# Reading a Zinc Finger Surface with an Antibody

The most distinctive residue of this site is a cysteine, set in a loop where a phenylalanine and an alanine come just before it. It belongs to the CHC2 zinc finger domain-containing protein from Prevotella, whose family is named for the cysteines and histidine that hold its zinc. The binder is an antibody Fv, a heavy and a light variable domain. Every structure here is modelled, and every change in binding is a computer's estimate from those modelled interfaces, not a laboratory measurement.

Target sequence: MNRETIQQLRQLPVEGVAERLGLRVTRHKSLCPFHDDHHASLTFNVRRNTYRCFACDAHGGTIDLVMRHFAQGLSRRLPLAG

Starting design, heavy then light chain: VH: EVQLVESGGGLVKPGGSLRLSCAASGFTISDNSMNWVRQAPGKGLEWVGRILGKLNGFPTDYAAPVKGRFTISRDDSKNTLYLQMNSLKSEDTAVYYCTTGPPGFLYGEGMAYWGQGTLVTVSS VL: QSVLTQPPSVSGAPGQRVTISCTGSSSNIGGGSVVYWYQQLPGTAPKLIIYGNSNRPSGVPDRFSASKSGPSASLAITGLQAEDEADYYCQSFDRSGKYPIVFGTGTKVTVL

Residues are counted straight along each chain. The cysteine is the target's C56, and in the starting model light V34 and light F93 rest against it. Light Y99 covers the target's R52, and light R95 hydrogen-bonds to the target's S41. On the heavy side, R50 forms a salt bridge with the target's D57, L52 lies against H59, and F105 meets a helix at D64 and M67.

## Mutant 1: heavy position 105 and light position 34

The mutations are heavy F to Y at position 105 and light V to S at position 34. Together they are predicted to weaken binding, so the starting design remains the best design so far. Before the change, heavy F105 sits against the target's D64 and M67, while light V34 touches H35 and C56 and pairs backbone to backbone with A55. The model finds no reliable placement for the mutant, so there are no new contacts to read. Serine is smaller and more polar than valine, which may suit the V34 pocket less well, but the pair cannot be separated.

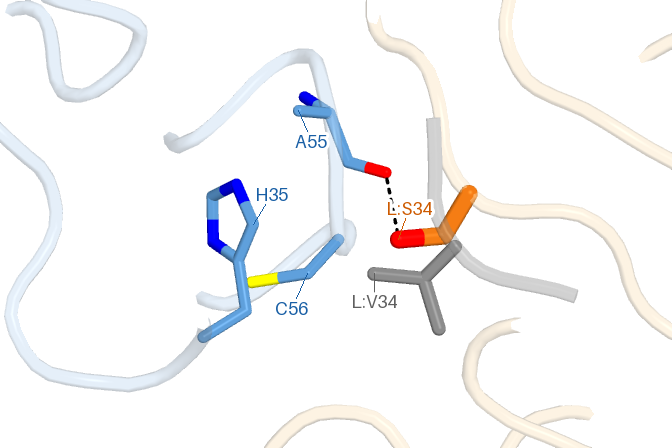
Light V to S at position 34, with the old side chain in gray, the new one in orange and the target's H35, A55 and C56 in blue. These views use one predicted model apiece and draw its polar contacts as dashes; the text follows the consensus of the predictions, so the two can differ.

## Mutant 2: light position 99

The mutation is light Y to R at position 99. Predicted affinity is essentially unchanged, and the best design so far is kept. The original tyrosine lies against the target's R52; the arginine makes no lasting contact, and the whole pose shifts. Two positive charges tend to repel, which may be why R99 does not stay near R52. The contacts do not explain why losing this one costs so little.

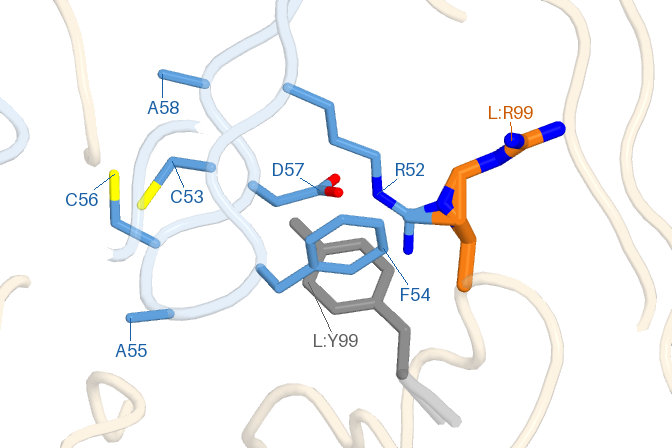
Light Y to R at position 99, near the target's R52, F54 and D57.

## Mutant 3: heavy position 33

The mutation is heavy S to Y at position 33. It is expected to hurt binding, and the best design so far stands. Serine 33, in the first heavy loop, only grazes the target's H59. With tyrosine there, the model cannot place the complex with confidence. Tyrosine is much larger than serine, so a lack of room beside H59 is a reasonable inference, though no trustworthy pose exists to confirm it.

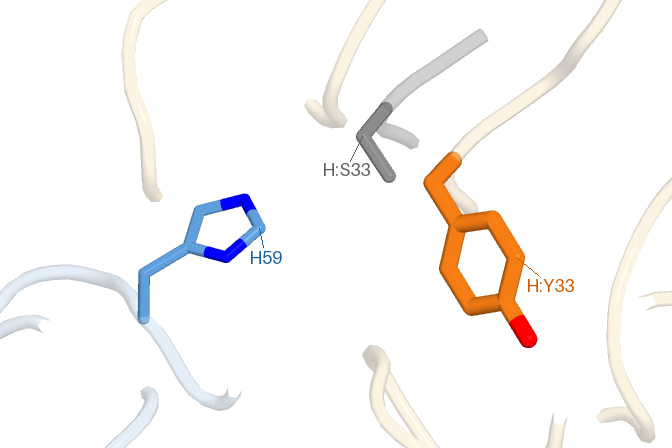
Heavy S to Y at position 33, beside the target's H59.

## Mutant 4: light positions 33 and 36

The mutations are light S to I at position 33 and light Y to R at position 36. The double mutant is predicted to bind more weakly and is set aside. Both residues belong to the first light loop, where S33 lightly touches the target's F54 and A55, and Y36 does the same to C56. Neither replacement receives a dependable position. Arginine brings a charge to a largely uncharged patch, which may be unwelcome, but the isoleucine could equally be at fault.

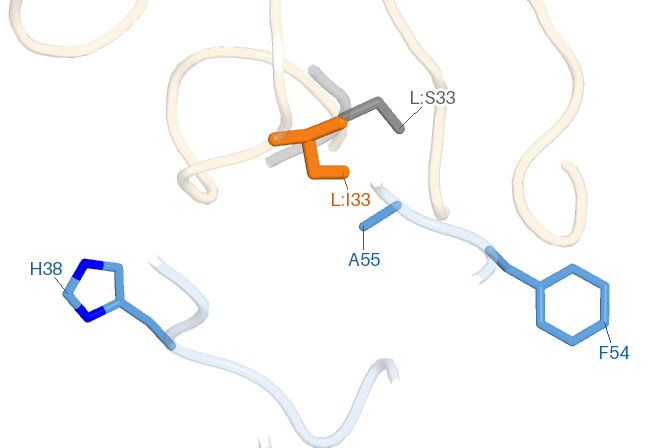
Light S to I at position 33, with the target's H38, F54 and A55.

## Mutant 5: heavy positions 102 and 109, light position 93

The mutations are heavy P to G at position 102, heavy E to T at position 109 and light F to V at position 93. Predicted affinity decreases, and the best design so far does not change. Heavy P102 and E109 have no lasting contact with the target to lose, whereas light F93 rests against the target's C56 and D57. The mutant's pose is too uncertain to interpret. Valine is smaller than phenylalanine and has no aromatic ring, so it may cover this patch less well; still, the three mutations were never tested apart.

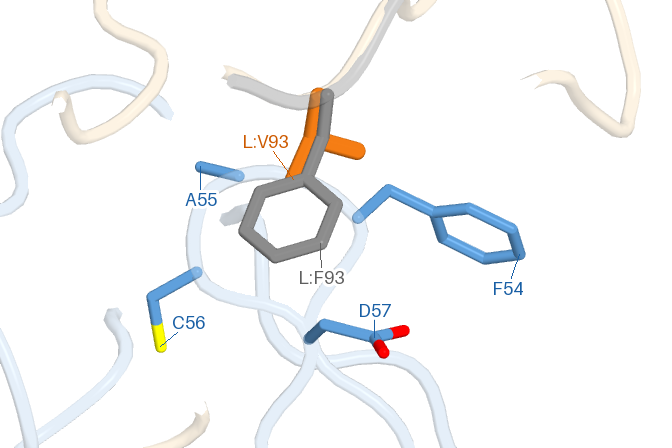
Light F to V at position 93, facing the target's A55, C56 and D57.

## Mutant 6: heavy positions 55, 105 and 107

The mutations are heavy L to E at position 55, heavy F to Y at position 105 and heavy Y to S at position 107. This mutant is predicted to bind more tightly and becomes the best design so far. Leucine 55 had only brushed the target's R10, T50 and D64; E55 forms a salt bridge with R10, although it also sits near the like-charged D64. Y105 keeps the contact with D64 and M67, extends it to R68 and A71, and adds a hydrogen bond from its backbone to R68. S107 keeps the backbone hydrogen bond to R68 that Y107 made, while its side chain bonds to R68 and to the backbone of H59. A small polar residue may simply fit better at 107, but no single mutation can claim the gain.

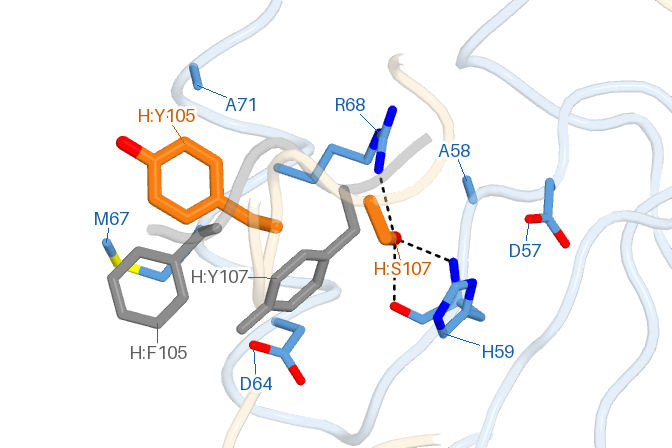
Heavy Y to S at position 107 and F to Y at position 105, with the target's H59, D64, M67, R68 and A71.

## Mutant 7: heavy positions 59 and 108, light position 32

The mutations are heavy P to D at position 59, heavy G to E at position 108 and light G to V at position 32. The combination is expected to hurt, so the best design so far is retained. That is instructive, because each new residue finds a partner. D59 forms a salt bridge with the target's R48, E108 forms one with R68 and reaches F34, C56 and A58, and V32 touches H39, F54 and A55. Meanwhile heavy S107 loses its backbone hydrogen bond to R68, and light R95 gives up S41 for contact with F54. The larger side chains may disturb contacts that already worked, though the model does not show which one matters.

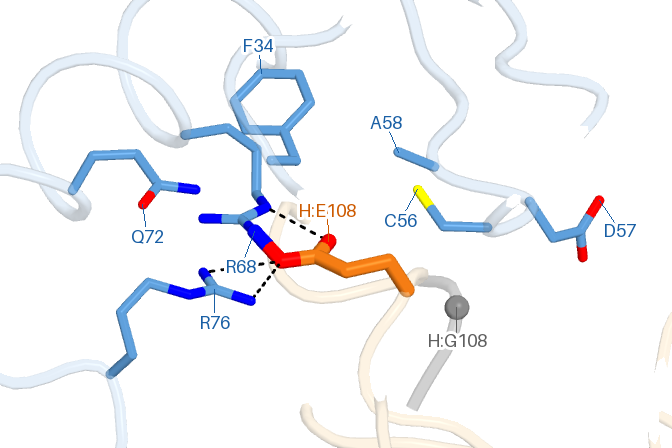
Heavy G to E at position 108, among the target's F34, C56, A58 and R68.

## Mutant 8: heavy position 105

The mutation is heavy Y to H at position 105. Alone, it is predicted to weaken binding, and the best design so far holds. Histidine hydrogen-bonds to the target's D64 and still touches M67, but the contacts with R68 and A71 disappear, along with the backbone hydrogen bond to R68. Light V34 gains contact with A55. Histidine's smaller ring probably covers less of the helix than tyrosine's.

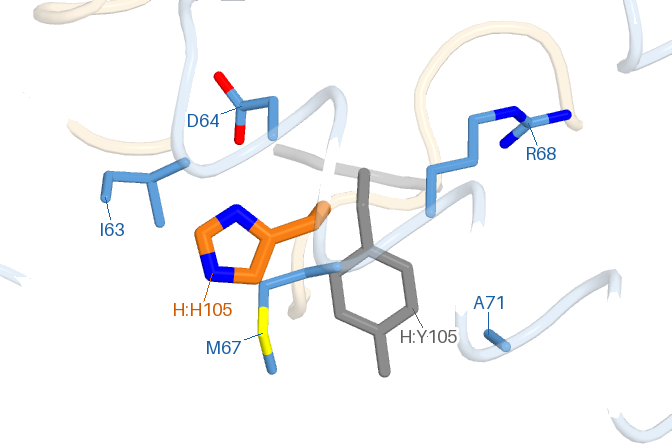
Heavy Y to H at position 105, over the target's D64, M67, R68 and A71.

## Mutant 9: light position 31

The mutation is light G to Y at position 31. Predicted affinity increases, and this mutant is the new best design so far. Glycine 31, in the first light loop, could only skim the target's H39. Tyrosine lies against that histidine, and light R95 now also rests against F54. Glycine has no side chain to offer, so the likely benefit is the added aromatic surface facing H39.

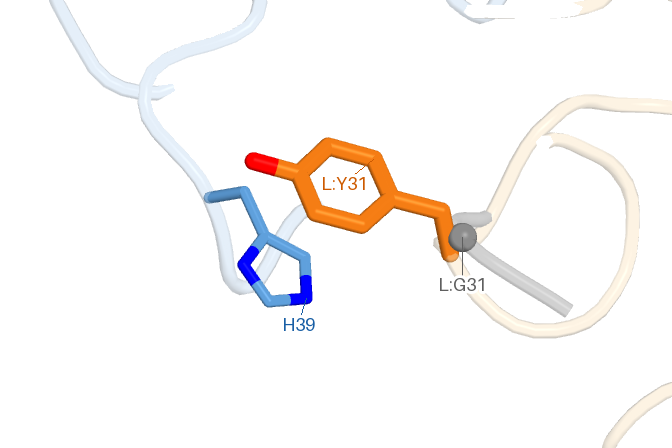
Light G to Y at position 31, against the target's H39.

## Mutant 10: heavy positions 52, 106 and 107

The mutations are heavy L to Q at position 52, heavy L to E at position 106 and heavy S to W at position 107. The triple mutant is predicted to bind far more weakly and is not carried forward. It alters L52, which lies against the target's R52 and H59; L106, which just reaches R68; and S107, which bonds to both H59 and R68. No believable pose emerges. Tryptophan is far bulkier than serine and may not fit at 107, but the other two changes could share the blame.

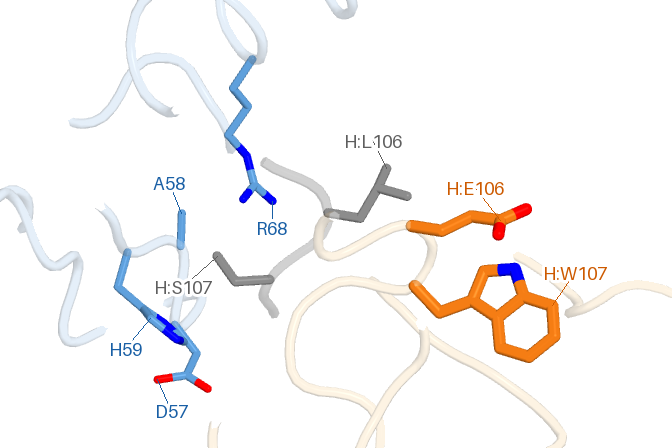
Heavy S to W at position 107 and L to E at position 106, laid onto the earlier design's pose near the target's H59 and R68.

## Mutant 11: heavy position 57 and light position 100

The mutations are heavy G to I at position 57 and light P to S at position 100. The pair is expected to help, and it becomes the best design so far. Glycine 57 had scant contact with the target's R48; isoleucine rests against it and hydrogen-bonds to it through its own backbone. Light position 100 has no lasting contact before or after, while its neighbor Y99 now touches F54. The extra surface of isoleucine is a plausible cause, though the serine was never tested separately.

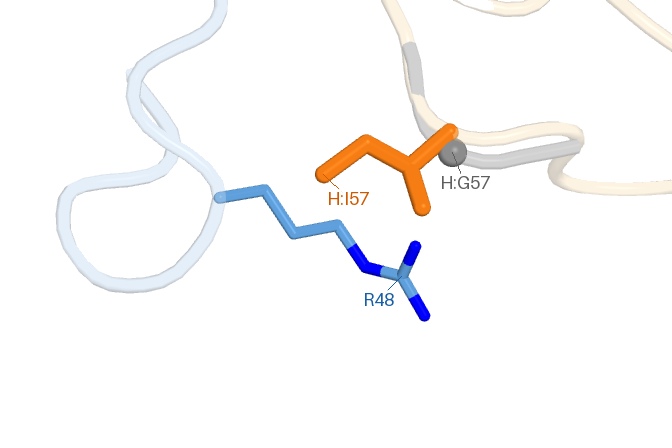
Heavy G to I at position 57, against the target's R48.

## Mutant 12: heavy position 57 and light position 95

The mutations are heavy I to R at position 57 and light R to I at position 95. Predicted affinity falls sharply, leaving the best design so far in place. The pose moves. R57 loses the target's R48, and I95 leaves F54 for T5, Q8 and L9. Heavy E55 loses its salt bridge with R10 and its contact with G60, and heavy L52 loses R52. Repulsion between R57 and R48 may contribute, but both mutations changed together.

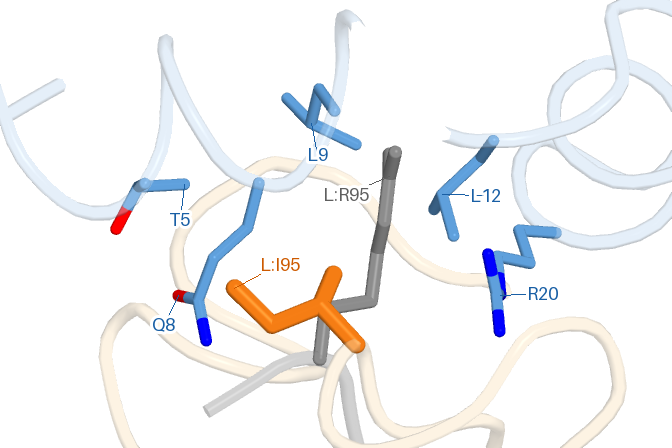
Light R to I at position 95, with the old binder laid onto the new pose and the target's T5, Q8 and L9 shown.

## Mutant 13: heavy position 106

The mutation is heavy L to I at position 106. Mild as it looks, it is predicted to weaken binding greatly, and the best design so far survives. Isoleucine actually gains contact with the target's R68. Next door, however, heavy Y105 loses its backbone hydrogen bond to R68 and its contacts with R68 and A71. Leucine and isoleucine match in size and polarity, so the harm more likely comes through Y105 than from the new side chain's own contact.

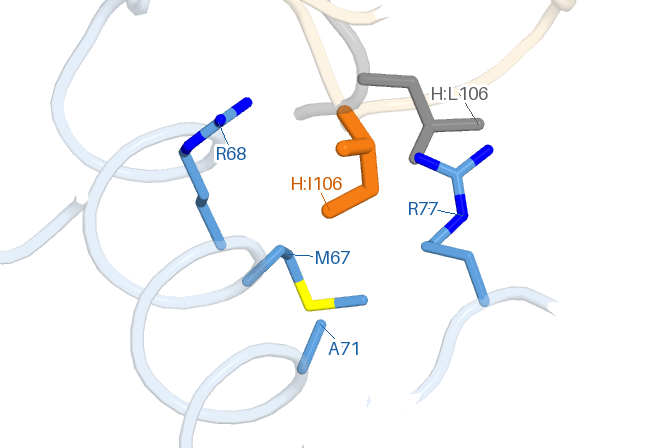
Heavy L to I at position 106, near the target's M67, R68 and A71.

## Mutant 14: light position 99

The mutation is light Y to W at position 99. It is predicted to strengthen binding, and the mutant becomes the best design so far. Tryptophan keeps the contact with the target's F54 and adds a side-chain hydrogen bond to that residue's backbone. Light R95 regains its hydrogen bond to S41. There are losses too: heavy S33 gives up a hydrogen bond to H59, and heavy L52 its contact with R52. Tryptophan's larger aromatic surface, beside another aromatic residue, may outweigh them.

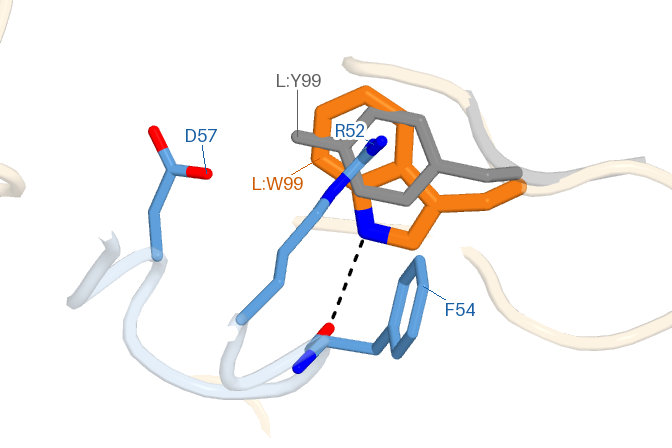
Light Y to W at position 99, with the target's R52, F54 and D57.

## Mutant 15: light position 95

The mutation is light R to Y at position 95. Much weaker binding is predicted, and the best design so far is unchanged. Arginine 95 does two jobs, hydrogen-bonding to the target's S41 and resting against F54. With tyrosine, the model offers no pose worth interpreting. Tyrosine lacks arginine's charge and may not be able to do both jobs.

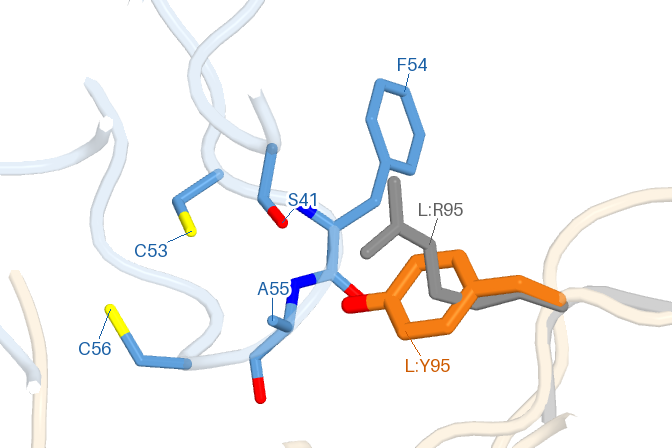
Light R to Y at position 95, laid onto the earlier design's pose near the target's S41 and F54.

## Mutant 16: heavy position 105 and light position 33

The mutations are heavy Y to Q at position 105 and light S to E at position 33. The double mutant is predicted to bind far more weakly and is dropped. Q105 keeps only slight contact with the target's D64 and M67, losing R68 and A71. Some contacts are gained: E33 and light V34 touch A55, heavy L106 touches R68, and the backbone of light Y31 bonds to H39. Glutamine has no aromatic ring to cover the helix, a likely weakness, though E33 may also do harm.

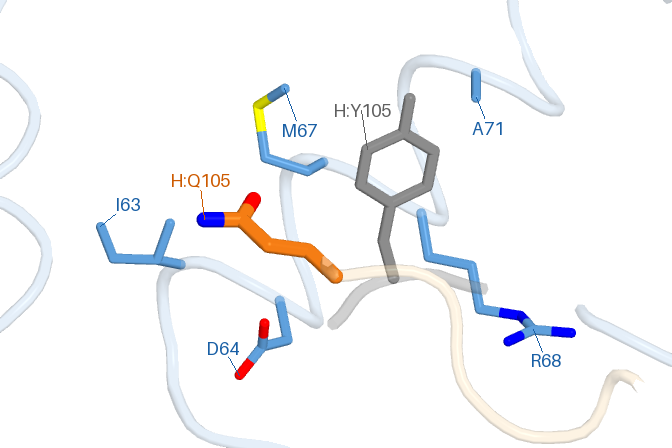
Heavy Y to Q at position 105, over the target's D64, M67, R68 and A71.

## Mutant 17: heavy position 55

The mutation is heavy E to D at position 55. Predicted affinity barely moves, so the best design so far is kept. Aspartate still touches the target's G60 and still sits near the like-charged D64, but the salt bridge with R10 is gone. Aspartate is shorter than glutamate, which probably explains the lost bridge. In this model, that bridge seems to add little.

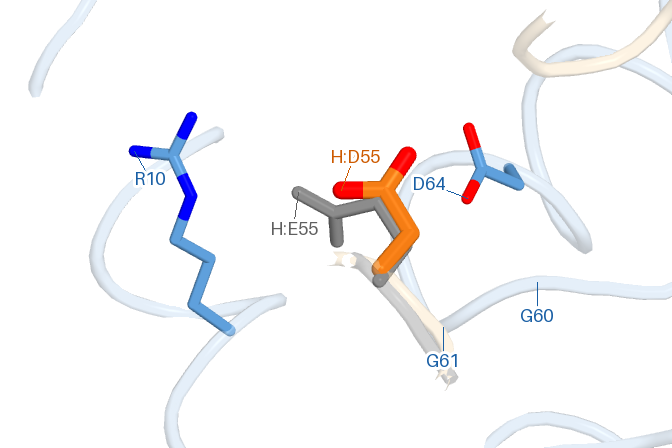
Heavy E to D at position 55, with the target's R10, G60 and D64.

## Mutant 18: heavy position 105

The mutation is heavy Y to D at position 105. It is expected to hurt badly, and the best design so far remains. Aspartate forms a salt bridge with the target's R68, yet the tyrosine's contacts with M67 and A71 vanish and the pose shifts. Heavy N56 loses its hydrogen bonds to the backbones of Y51 and G60 and its contact with H59. One new charge pair apparently cannot replace a broad aromatic side chain.

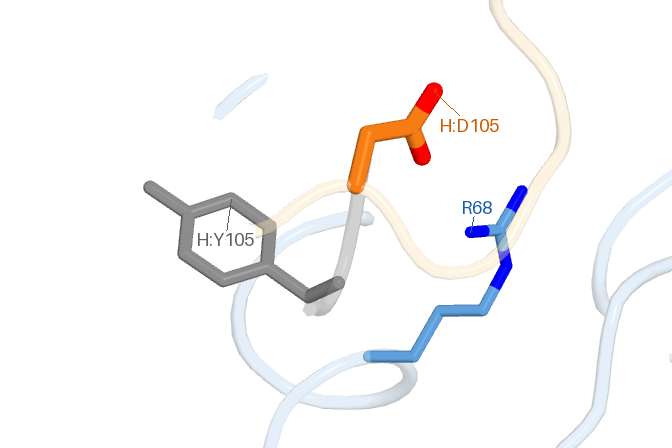
Heavy Y to D at position 105, with the old binder laid onto the new pose and the target's R68 shown.

## The overall best design

The best design overall is the one with tryptophan at light position 99. It also carries heavy E55, I57, Y105 and S107, and light Y31 and S100. It is predicted to bind far more tightly than the starting design.

Final design, heavy then light chain: VH: EVQLVESGGGLVKPGGSLRLSCAASGFTISDNSMNWVRQAPGKGLEWVGRILGKENIFPTDYAAPVKGRFTISRDDSKNTLYLQMNSLKSEDTAVYYCTTGPPGYLSGEGMAYWGQGTLVTVSS VL: QSVLTQPPSVSGAPGQRVTISCTGSSSNIGYGSVVYWYQQLPGTAPKLIIYGNSNRPSGVPDRFSASKSGPSASLAITGLQAEDEADYYCQSFDRSGKWSIVFGTGTKVTVL

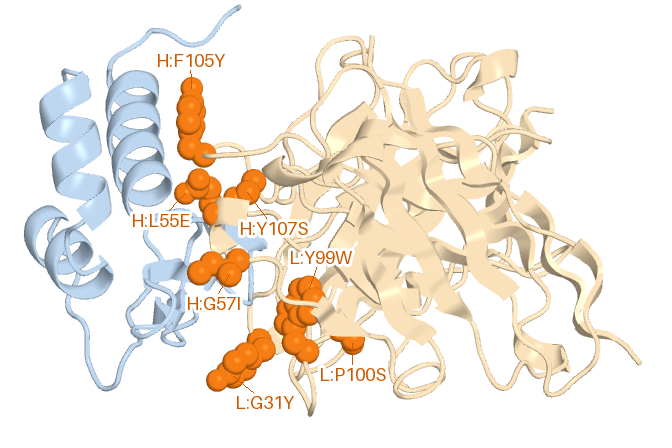
The whole final complex, with the target in pale blue, the binder in pale orange and the side chains that differ from the start as orange spheres.

## What this target wants from a binder

The predictions favor an aromatic side chain at heavy 105, above the target's helix at M67, R68 and A71. Tyrosine is the best seen there; histidine, aspartate and, in a pair, glutamine all fare worse. Its neighbor L106 is best left alone, since even isoleucine is costly. At heavy 107, small, polar serine looks suitable beside H59 and R68, and tryptophan looks risky, but both were tested only in groups.

At heavy 57, isoleucine beside R48 seems preferable to glycine or arginine, again with partners clouding the evidence. At heavy 55, glutamate and aspartate do equally well, so the bridge to R10 is no priority.

On the light chain, the predictions favor tyrosine at 31 against H39, tryptophan at 99 against F54, and arginine at 95 to reach both S41 and F54. Around C56, keeping V34, Y36 and F93 is the cautious choice, because each was replaced only in a combination that did worse.

Avoid bulk at heavy 33, and do not judge a mutation by its new contacts alone. Several mutants here gain a salt bridge or a neighbor and are still predicted to bind more weakly.